The target is a DUF2059 domain-containing protein from Pseudomonas.

Target sequence: MKRMSPAVIALTMFVACSNTVLADAASLNDARTLVARSGMGNKLSSLALLTAKSSTTYAVIADKLGNASANSALSDEINALLPQYQPKWDENLAAAYEQSFTGEELASLATEGRASKYAPKVRERQDGIGRYMAVNAEPILAALASDALKATLSKYVSPQ

Starting minibinder sequence: MSKKLIRKIIAMFFRYALAIYFGKSSSDDDEDEEEIEELLDELEDELEEFALEEAMEEEEEEED

Structure prediction before any mutation:
Amino acid sequence: MKRMSPAVIALTMFVACSNTVLADAASLNDARTLVARSGMGNKLSSLALLTAKSSTTYAVIADKLGNASANSALSDEINALLPQYQPKWDENLAAAYEQSFTGEELASLATEGRASKYAPKVRERQDGIGRYMAVNAEPILAALASDALKATLSKYVSPQ
Amino acid sequence: MSKKLIRKIIAMFFRYALAIYFGKSSSDDDEDEEEIEELLDELEDELEEFALEEAMEEEEEEED
């Protein structure tokens, strides 16, 4: 006998809350558009590279290959792994934008970009956005950098 | 790679990158990209300094 259990109702409510909150869904879609328009998500690979280069693992790789070859090899590995991490990074940034701006502000920023009358408000919110990403997206950057270092070490230092 | 150091890099990046992109009324994409690249170079230098300082110190800093 199948019955609608509290657990099934709770899961339905969770999904329904996600799907039936149209203002939040529209705001999130606008925030995702803003992520794409501003290009700030596209710097994940650059941040991963500079983060990885500060590690002792990189120093080992660079000692073996030389700095230029180590940098190039690491960059290639980051780019190969990037599709695995980029969506999570972008979604975190979209969430940071959504919590930082009203629906009206997001709609304008998504449509008009830096021409928006709300562009100065982004300047007021930039520290809050940075803190959100620092707390919530740090594991993504850390994992990408770490995985790229492991792949580079294994591919270019170990077998040779 | 300490968690504190990675978080600092992320916070500094967005603080300045958003100011660069949204601080101009019209965009020259090449100019914005150059300023972002300069920011990333500065962050790399500061990351090296932070990593050295953290290796010399055993306790976490509370500064933001």
């Amino acid at each position: 006998m199948k019955r609608m259990s509290p657990a099934v109702i709770a899961l339905t409510m969770f999904v329904a809350c996600s799907n039936t909150v149209l203002a939040d869904a529209a705001s999130l879609n606008d925030a995702r558009t803003l992520v794409a328009r501003s290009g700030m998500g596209n710097k994940l690979s650059s941040l991963a590279l500079l983060t990885a280069k500060s590690s002792t693992t990189y120093a080992v790789i660079a000692d073996k290959l030389g700095n230029a070859s180590a940098n190039s090899a690491l960059s290639d590995e980051i780019n190969a792994l990037l599709p695995q991490y980029q969506p999570k990074w972008d979604e975190n940034l979209a969430a940071a934008y959504e919590q930082s701006f009203t629906g009206e502000e997001l709609a304008s920023l998504a449509t008009e970009g830096r021409a928006s009358k709300y562009a100065p408000k982004v300047r007021e919110r930039q520290d809050g956005i940075g803190r959100y990403m620092a707390v919530n997206a740090e594991p993504i950057l850390a994992a990408l950098a770490s995985d790229a270092l492991k792949a580079t070490l294994s591919k270019y230092v170990s077998p040779q | 790679m300490s968690k504190k150091l990675i978080r600092k890099i992320i916070a500094m990046f967005f603080r300045y990158a958003l100011a660069i992109y949204f601080g101009k009324s019209s965009s020259d994409d090449d100019e914005d990209e150059e300023e972002i690249e300069e920011l990333l170079d500065e962050l790399e230098d500061e990351l090296e300094e932070f990593a050295l300082e953290e290796a010399m110190e055993e306790e976490e800093e509370e500064e933001d």

Nothing here has been measured: all structures and outcomes are computed predictions.

What happens when M12K and A19H are made in the binder's first helix? In the starting design, which is the first reference, M12 has no lasting contact with the target, and A19 rests against target R123.

The pair is computed to be favorable, and this design becomes the reference on which further changes are made. K12 also stays clear of the target, while H19 lies against target Q126, and binder R15 loses its backbone hydrogen bond to that glutamine. Histidine may cover this polar patch better than alanine, or lysine may suit an exposed site, but their effects cannot be separated.

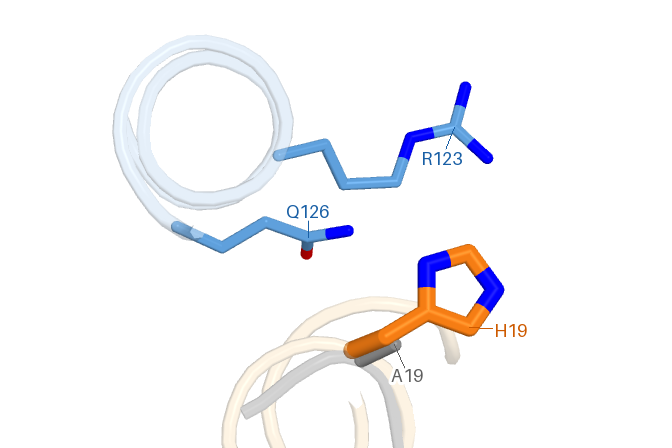
A19H beside target R123 and Q126, with the old side chain in gray, the new one in orange and target residues in blue. The close-ups each come from a single predicted structure, whose polar contacts are dashed; only those that persist from model to model count as bonds in the text.

How does H19M fare together with L47D? Binder H19 touches target Q126, and binder L47, in the second helix, lies against target L50 and S54.

The design ranks worse than the reference and is dropped. M19 keeps the Q126 contact, but D47 only grazes the leucine's former partners. A short, charged aspartate is probably a poor neighbor for the target's nonpolar L50, though losing the histidine may also count.

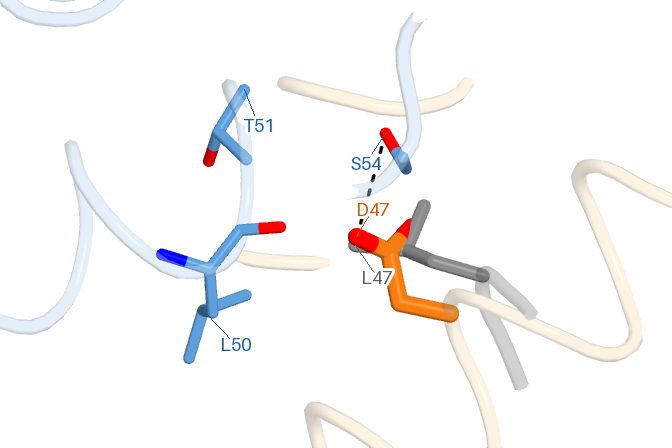
L47D with target L50, T51 and S54.

What follows from two loop changes, M1I and K24M? The binder's N-terminal M1 sits against target T51 and A145, while K24 just reaches target R114.

The modelled interaction gets weaker, so the reference stands. I1 moves over to target S54, and M24 finds no regular partner. Elsewhere, binder I10 loses target W89. Branched isoleucine may fit less easily than flexible methionine between T51 and A145, although either change could be responsible.

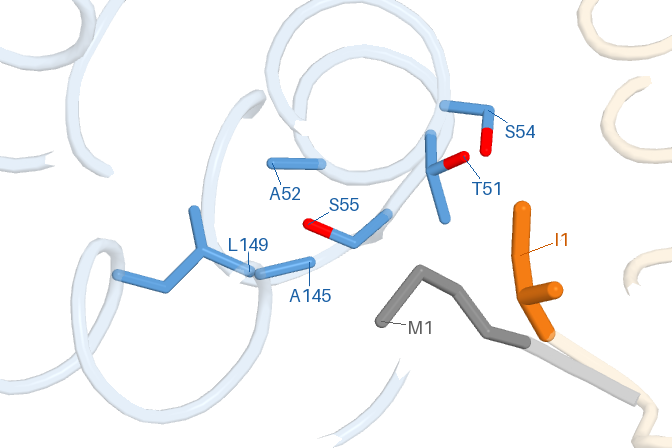
M1I among target T51, A52, S54, S55, A145 and L149.

What do histidines do in R7H and L47H? Binder R7, in the first helix, touches target A134 and E138, and binder L47 meets target L50 and S54.

This design scores below the reference and is set aside. Both histidines keep those partners. H7 adds a hydrogen bond to the backbone of target A134, and H47 touches target T51 and hydrogen-bonds to S54 and the L50 backbone. Binder L40, however, loses target L50. The new bonds may not repay that loss and the cost of taking polar groups out of water.

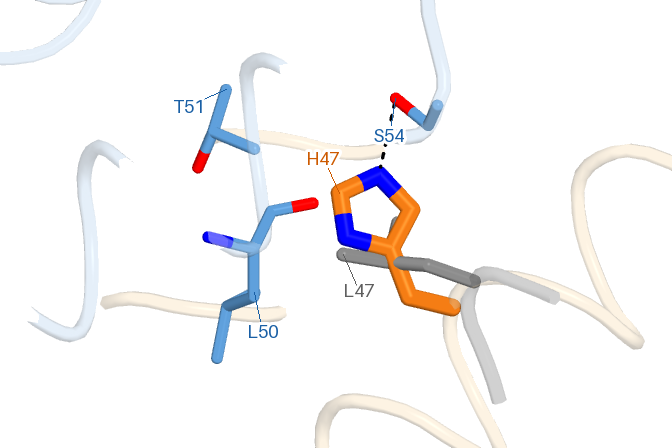
L47H next to target L50, T51 and S54.

How does L18A combine with L47D? Binder L18, in the first helix, nestles among target M40, Y97, V122, Q126 and I129, while binder L47 covers target L50 and S54.

The calculation strongly disfavors the pair, and neither is kept. A18 touches target V122, R123 and Q126 but no longer reaches M40, Y97 or I129, and D47 has no consistent contact. The drop exceeds that of the earlier design containing L47D, which suggests that emptying this largely hydrophobic pocket is costly.

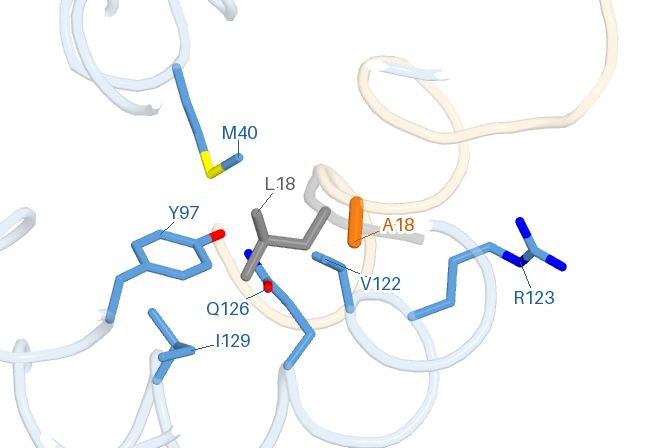
L18A with target M40, Y97, V122, R123, Q126 and I129.

What about L18W with E37Y? L18 occupies the same pocket, and binder E37, in the second helix, forms a salt bridge with target K43.

The result ranks far worse, leaving the reference in place. W18 contacts only target R123 and Q126, and Y37 offers no contact to replace the salt bridge. Tryptophan seems too bulky to enter, leaving the pocket unfilled as alanine does. The missing charge pair may add to the cost.

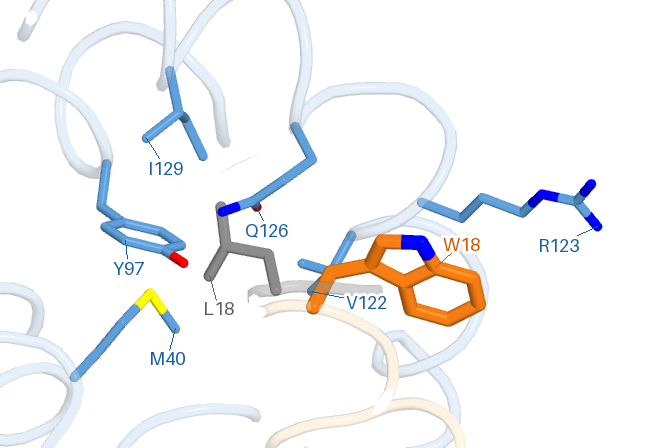
L18W with target M40, Y97, V122, R123, Q126 and I129.

Where do R15H and L18V leave the design? Binder R15, a turn of helix from the pocket residue L18, touches target Q126 and forms a salt bridge with D127.

It scores about level with the reference, which is retained. H15 hydrogen-bonds to both of arginine's partners. V18 gives up target Y97 but still reaches M40, V122, Q126 and I129. A medium-sized aliphatic residue apparently fills enough of the pocket, and hydrogen bonds may stand in for the salt bridge.

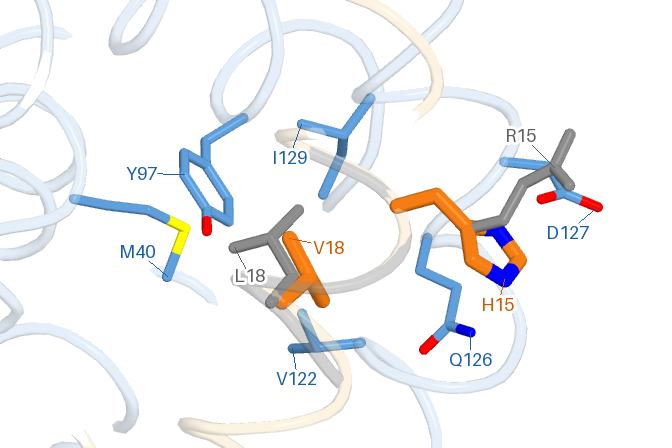
L18V and R15H with target M40, Y97, V122, Q126, D127 and I129.

What is the effect of F14I and H19L, both in the first helix? The ring of F14 lies among target M40, W89, L93 and M133, and H19 leans on target Q126.

The calculation has no clear preference, so the reference stays. I14 keeps target M133 and otherwise shifts to I129 and G130, while L19 touches target R123 and Q126. The new nonpolar contacts may make up for those of the ring.

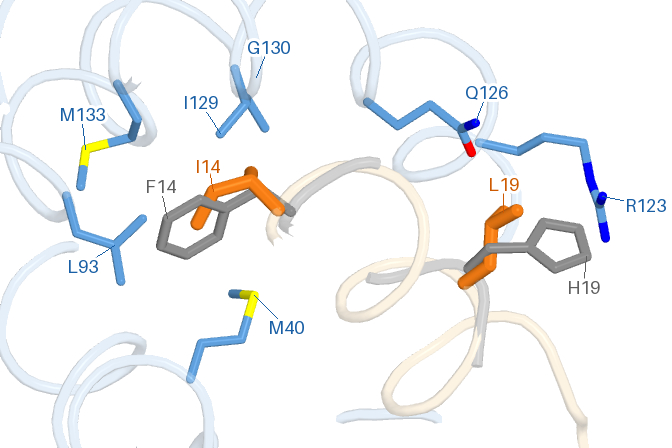
F14I and H19L with target M40, L93, R123, Q126, I129, G130 and M133.

How do I9Y and Y21E compare with the reference? In the first helix, I9 only brushes the target's L47 and L50, whereas Y21 lies against target S38, M40 and R114.

They are computed to be unfavorable and are discarded. Y9 reaches target L47, T51 and L141, hydrogen-bonding to T51 and the L47 backbone. E21 retains S38 and makes a backbone hydrogen bond to R114, but the ring's contacts with M40 and R114 vanish. Binder F22 also loses target R114 and A119. The lost aromatic packing may outweigh what Y9 gains.

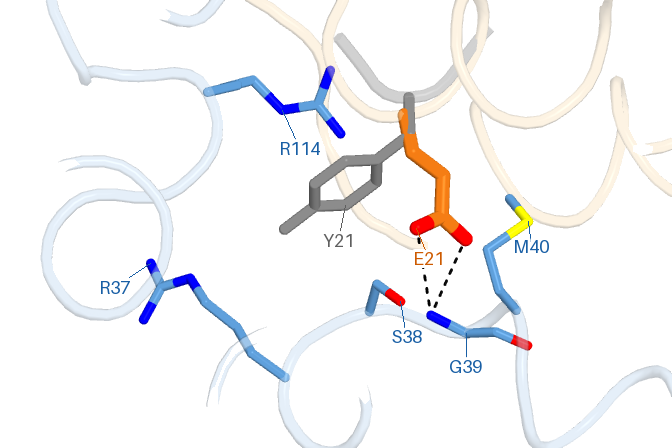
Y21E near target R37, S38, G39, M40 and R114.

What comes of pairing M1F with F14R? M1 touches target T51 and A145, and F14 sits against target M40, W89, L93 and M133.

The design scores far below the reference and goes no further. The prediction cannot place the binder reliably, so there are no new contacts to interpret. Putting a charge into the hydrophobic site of F14 is a plausible cause, but M1F may contribute too.

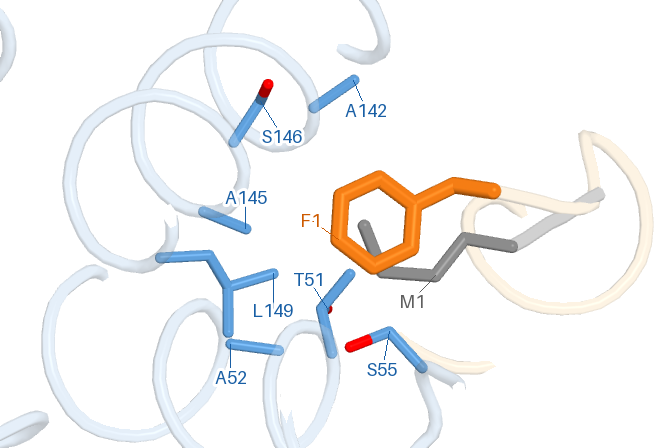
M1F with target T51, A52, S55, A142, A145, S146 and L149.

What do S27R and E37P do? Binder S27, in the loop between the helices, is in marginal contact with target R114, and E37 pairs with target K43.

The modelled interaction gets weaker, and the reference is unchanged. Neither new residue holds a target contact, and binder L18 loses target Y97, although H19 gains hydrogen bonds. Proline removes a salt bridge and may distort the second helix, while the new arginine could be repelled by R114.

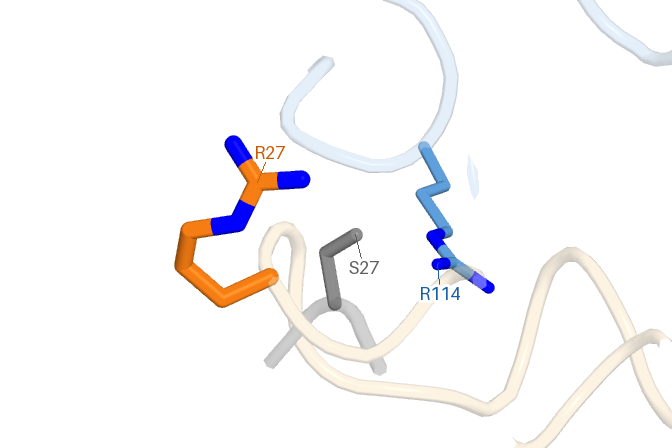
S27R and target R114.

How does the binder respond to F13M and F14M? In the first helix, F13 rests on target K43 and L47, and F14 on target M40, W89, L93 and M133.

The double change is disfavored by the calculation and is not adopted. The methionines keep all these partners, and M14 adds target K43, so the local contacts do not explain the result. Farther away, salt bridges from binder D29 to target R114 and from binder E44 to target K53 disappear, perhaps reflecting a shift in how the binder sits.

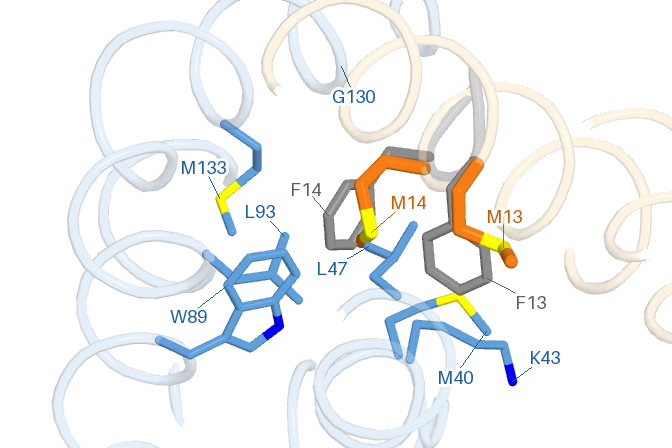
F13M and F14M with target M40, K43, L47, W89, L93, G130 and M133.

What happens with G23S and D32T? G23, at the end of the first helix, skims target R123, and D32, in the second helix, forms a salt bridge with target R114.

This design ranks better and becomes the reference, carrying K12 and H19 with it. S23 still hardly meets R123, and T32 replaces the salt bridge with a hydrogen bond. Binder K24 and S25 now make backbone hydrogen bonds to R114 as well. The two changes may together settle the connecting loop around that arginine, though neither can be credited alone.

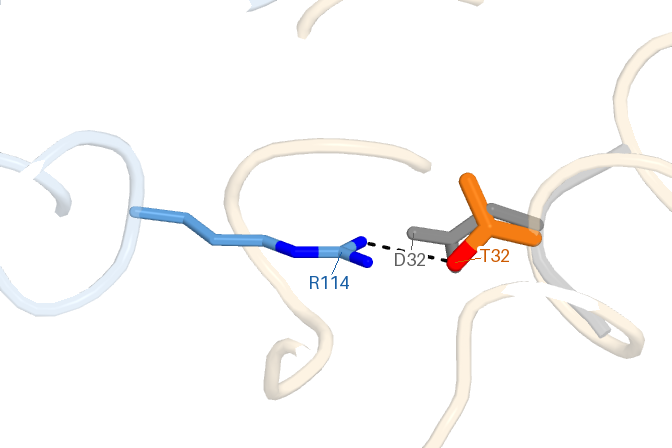
D32T and target R114.

How do M1F and S26A fare on this reference? M1 now touches target T51, A145 and S146, while S26, in the connecting loop, has only a glancing contact with target R114.

The pair is computed to be strongly unfavorable and is left behind. F1 keeps methionine's partners and adds target A52, S55 and L149. A26 remains peripheral, but binder K24 loses its backbone hydrogen bond to R114. These contacts hardly explain so large a drop. Both designs with F1 rank far worse, which casts suspicion on the ring without isolating it.

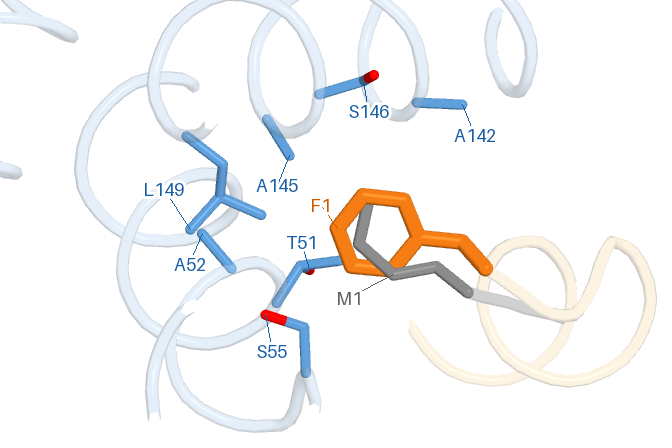
M1F among target T51, A52, S55, A142, A145, S146 and L149.

What is the result of I6V with F22Y? Near opposite ends of the first helix, I6 touches target T51, E138, L141 and A142, while F22 meets target R114, A119 and V122 and has a backbone hydrogen bond to R123.

The modelled interaction is about as strong as before, and the reference is kept. V6 holds E138 and L141 but loses the others, and Y22 reproduces the contacts of phenylalanine. The first site seems to tolerate a smaller aliphatic residue, and the second an added hydroxyl.

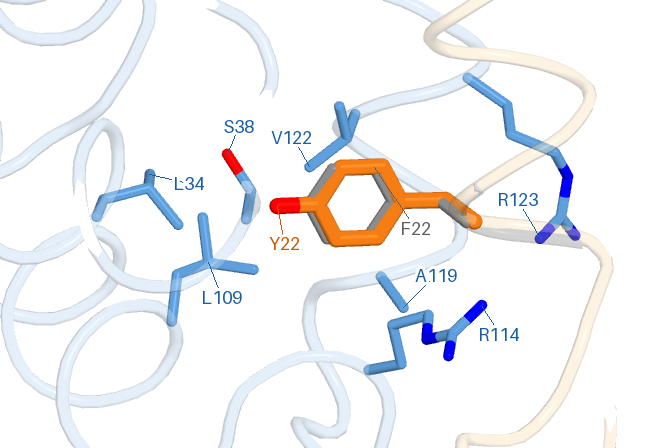
F22Y with target L34, S38, L109, R114, A119, V122 and R123.

What follows from T32I and L40A in the second helix? T32 hydrogen-bonds to target R114, and binder L40 lies across target S46, L47 and L50.

The design ranks far worse and is dropped. I32 touches R114 but has no hydroxyl to bond with it, and binder Y21 loses its backbone hydrogen bond to that arginine, though S27 gains one. A40 scarcely reaches L50. Uncovering the target's leucines and removing a polar partner of R114 could both contribute.

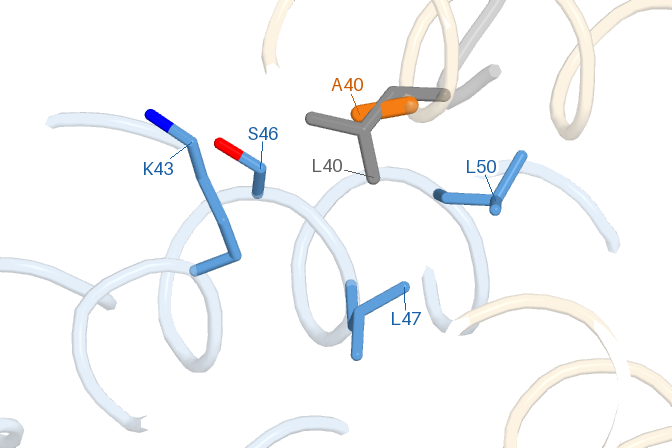
L40A facing target K43, S46, L47 and L50.

Where does a design with F14Y and D29E rank? F14 contacts target M40, W89, L93 and M133, and D29, early in the second helix, forms a salt bridge with target R114.

It ranks about even with the reference and does not replace it. Y14 keeps the ring's contacts and hydrogen-bonds to target W89 and the M40 backbone. E29 preserves the salt bridge, while binder K24 loses its backbone hydrogen bond to R114. The tyrosine's bonds may do little more than pay for burying its hydroxyl.

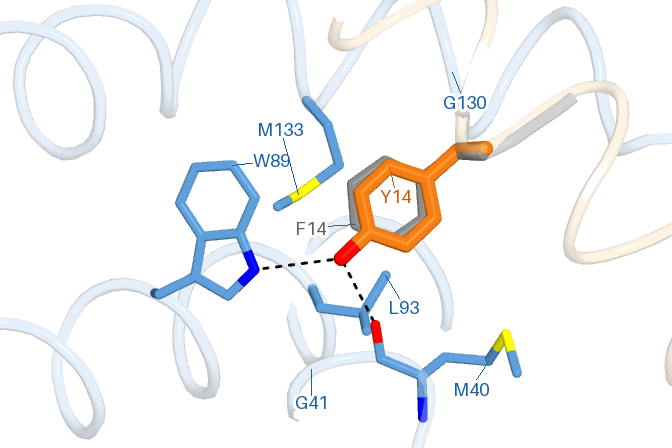
F14Y with target M40, G41, W89, L93, G130 and M133.

What do R7Y and F14K bring? R7 lies against target A134 and E138, and F14 occupies the hydrophobic site beside target W89 and M133.

The calculation strongly disfavors them, and the reference holds. No dependable placement of the binder emerges from which to read contacts. R7Y cannot be excluded as a cause, but the parallel with F14R suggests that this site does not accept a positive charge.

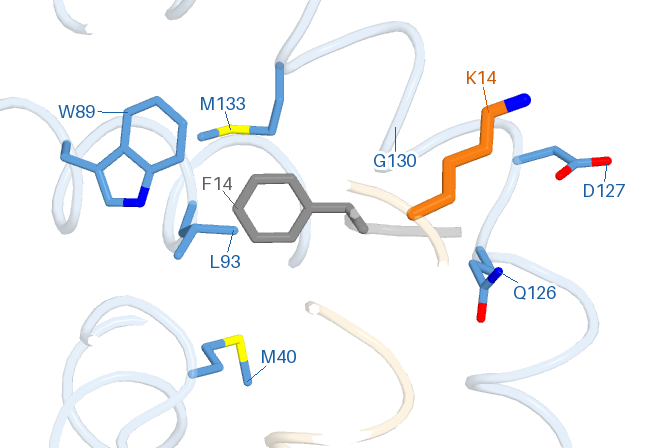
F14K with target M40, W89, L93, Q126, D127, G130 and M133.

The best design overall carries M12K, A19H, G23S and D32T. It ranks far better than the start, and its interface is predicted with confidence.

Final sequence: MSKKLIRKIIAKFFRYALHIYFSKSSSDDDETEEEIEELLDELEDELEEFALEEAMEEEEEEED

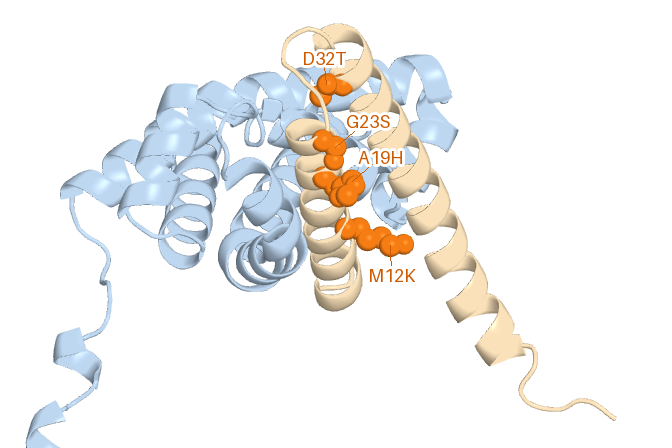
The final complex, with the target in pale blue, the binder in pale orange and side chains that differ from the start as orange spheres.

Against this target, the predictions favor a hydrophobic face on the binder's first helix, formed by I6, I10, F13, F14, L18, Y21 and F22. Position 14, facing target W89 and M133, suits an uncharged, largely nonpolar residue such as phenylalanine, tyrosine or isoleucine. Position 18 suits leucine or valine, sized to reach target M40 and I129. On the second helix, the favored designs keep leucines at 40 and 47 over target L50, and acidic residues at 33, 37 and 44 opposite target K43 and K53. Around target R114 they supply an acid at 29, threonine at 32 and backbone hydrogen bonds from the loop.

Because the changes come in pairs, the warnings are inferences. The predictions disfavor designs with a positive charge at 14, a tiny or very bulky residue at 18, or a replacement for M1, as well as those that give up the rings at 13 or 21, the glutamate at 37 or the leucines at 40 or 47. Extra contacts and hydrogen bonds do not by themselves make the modelled interaction stronger.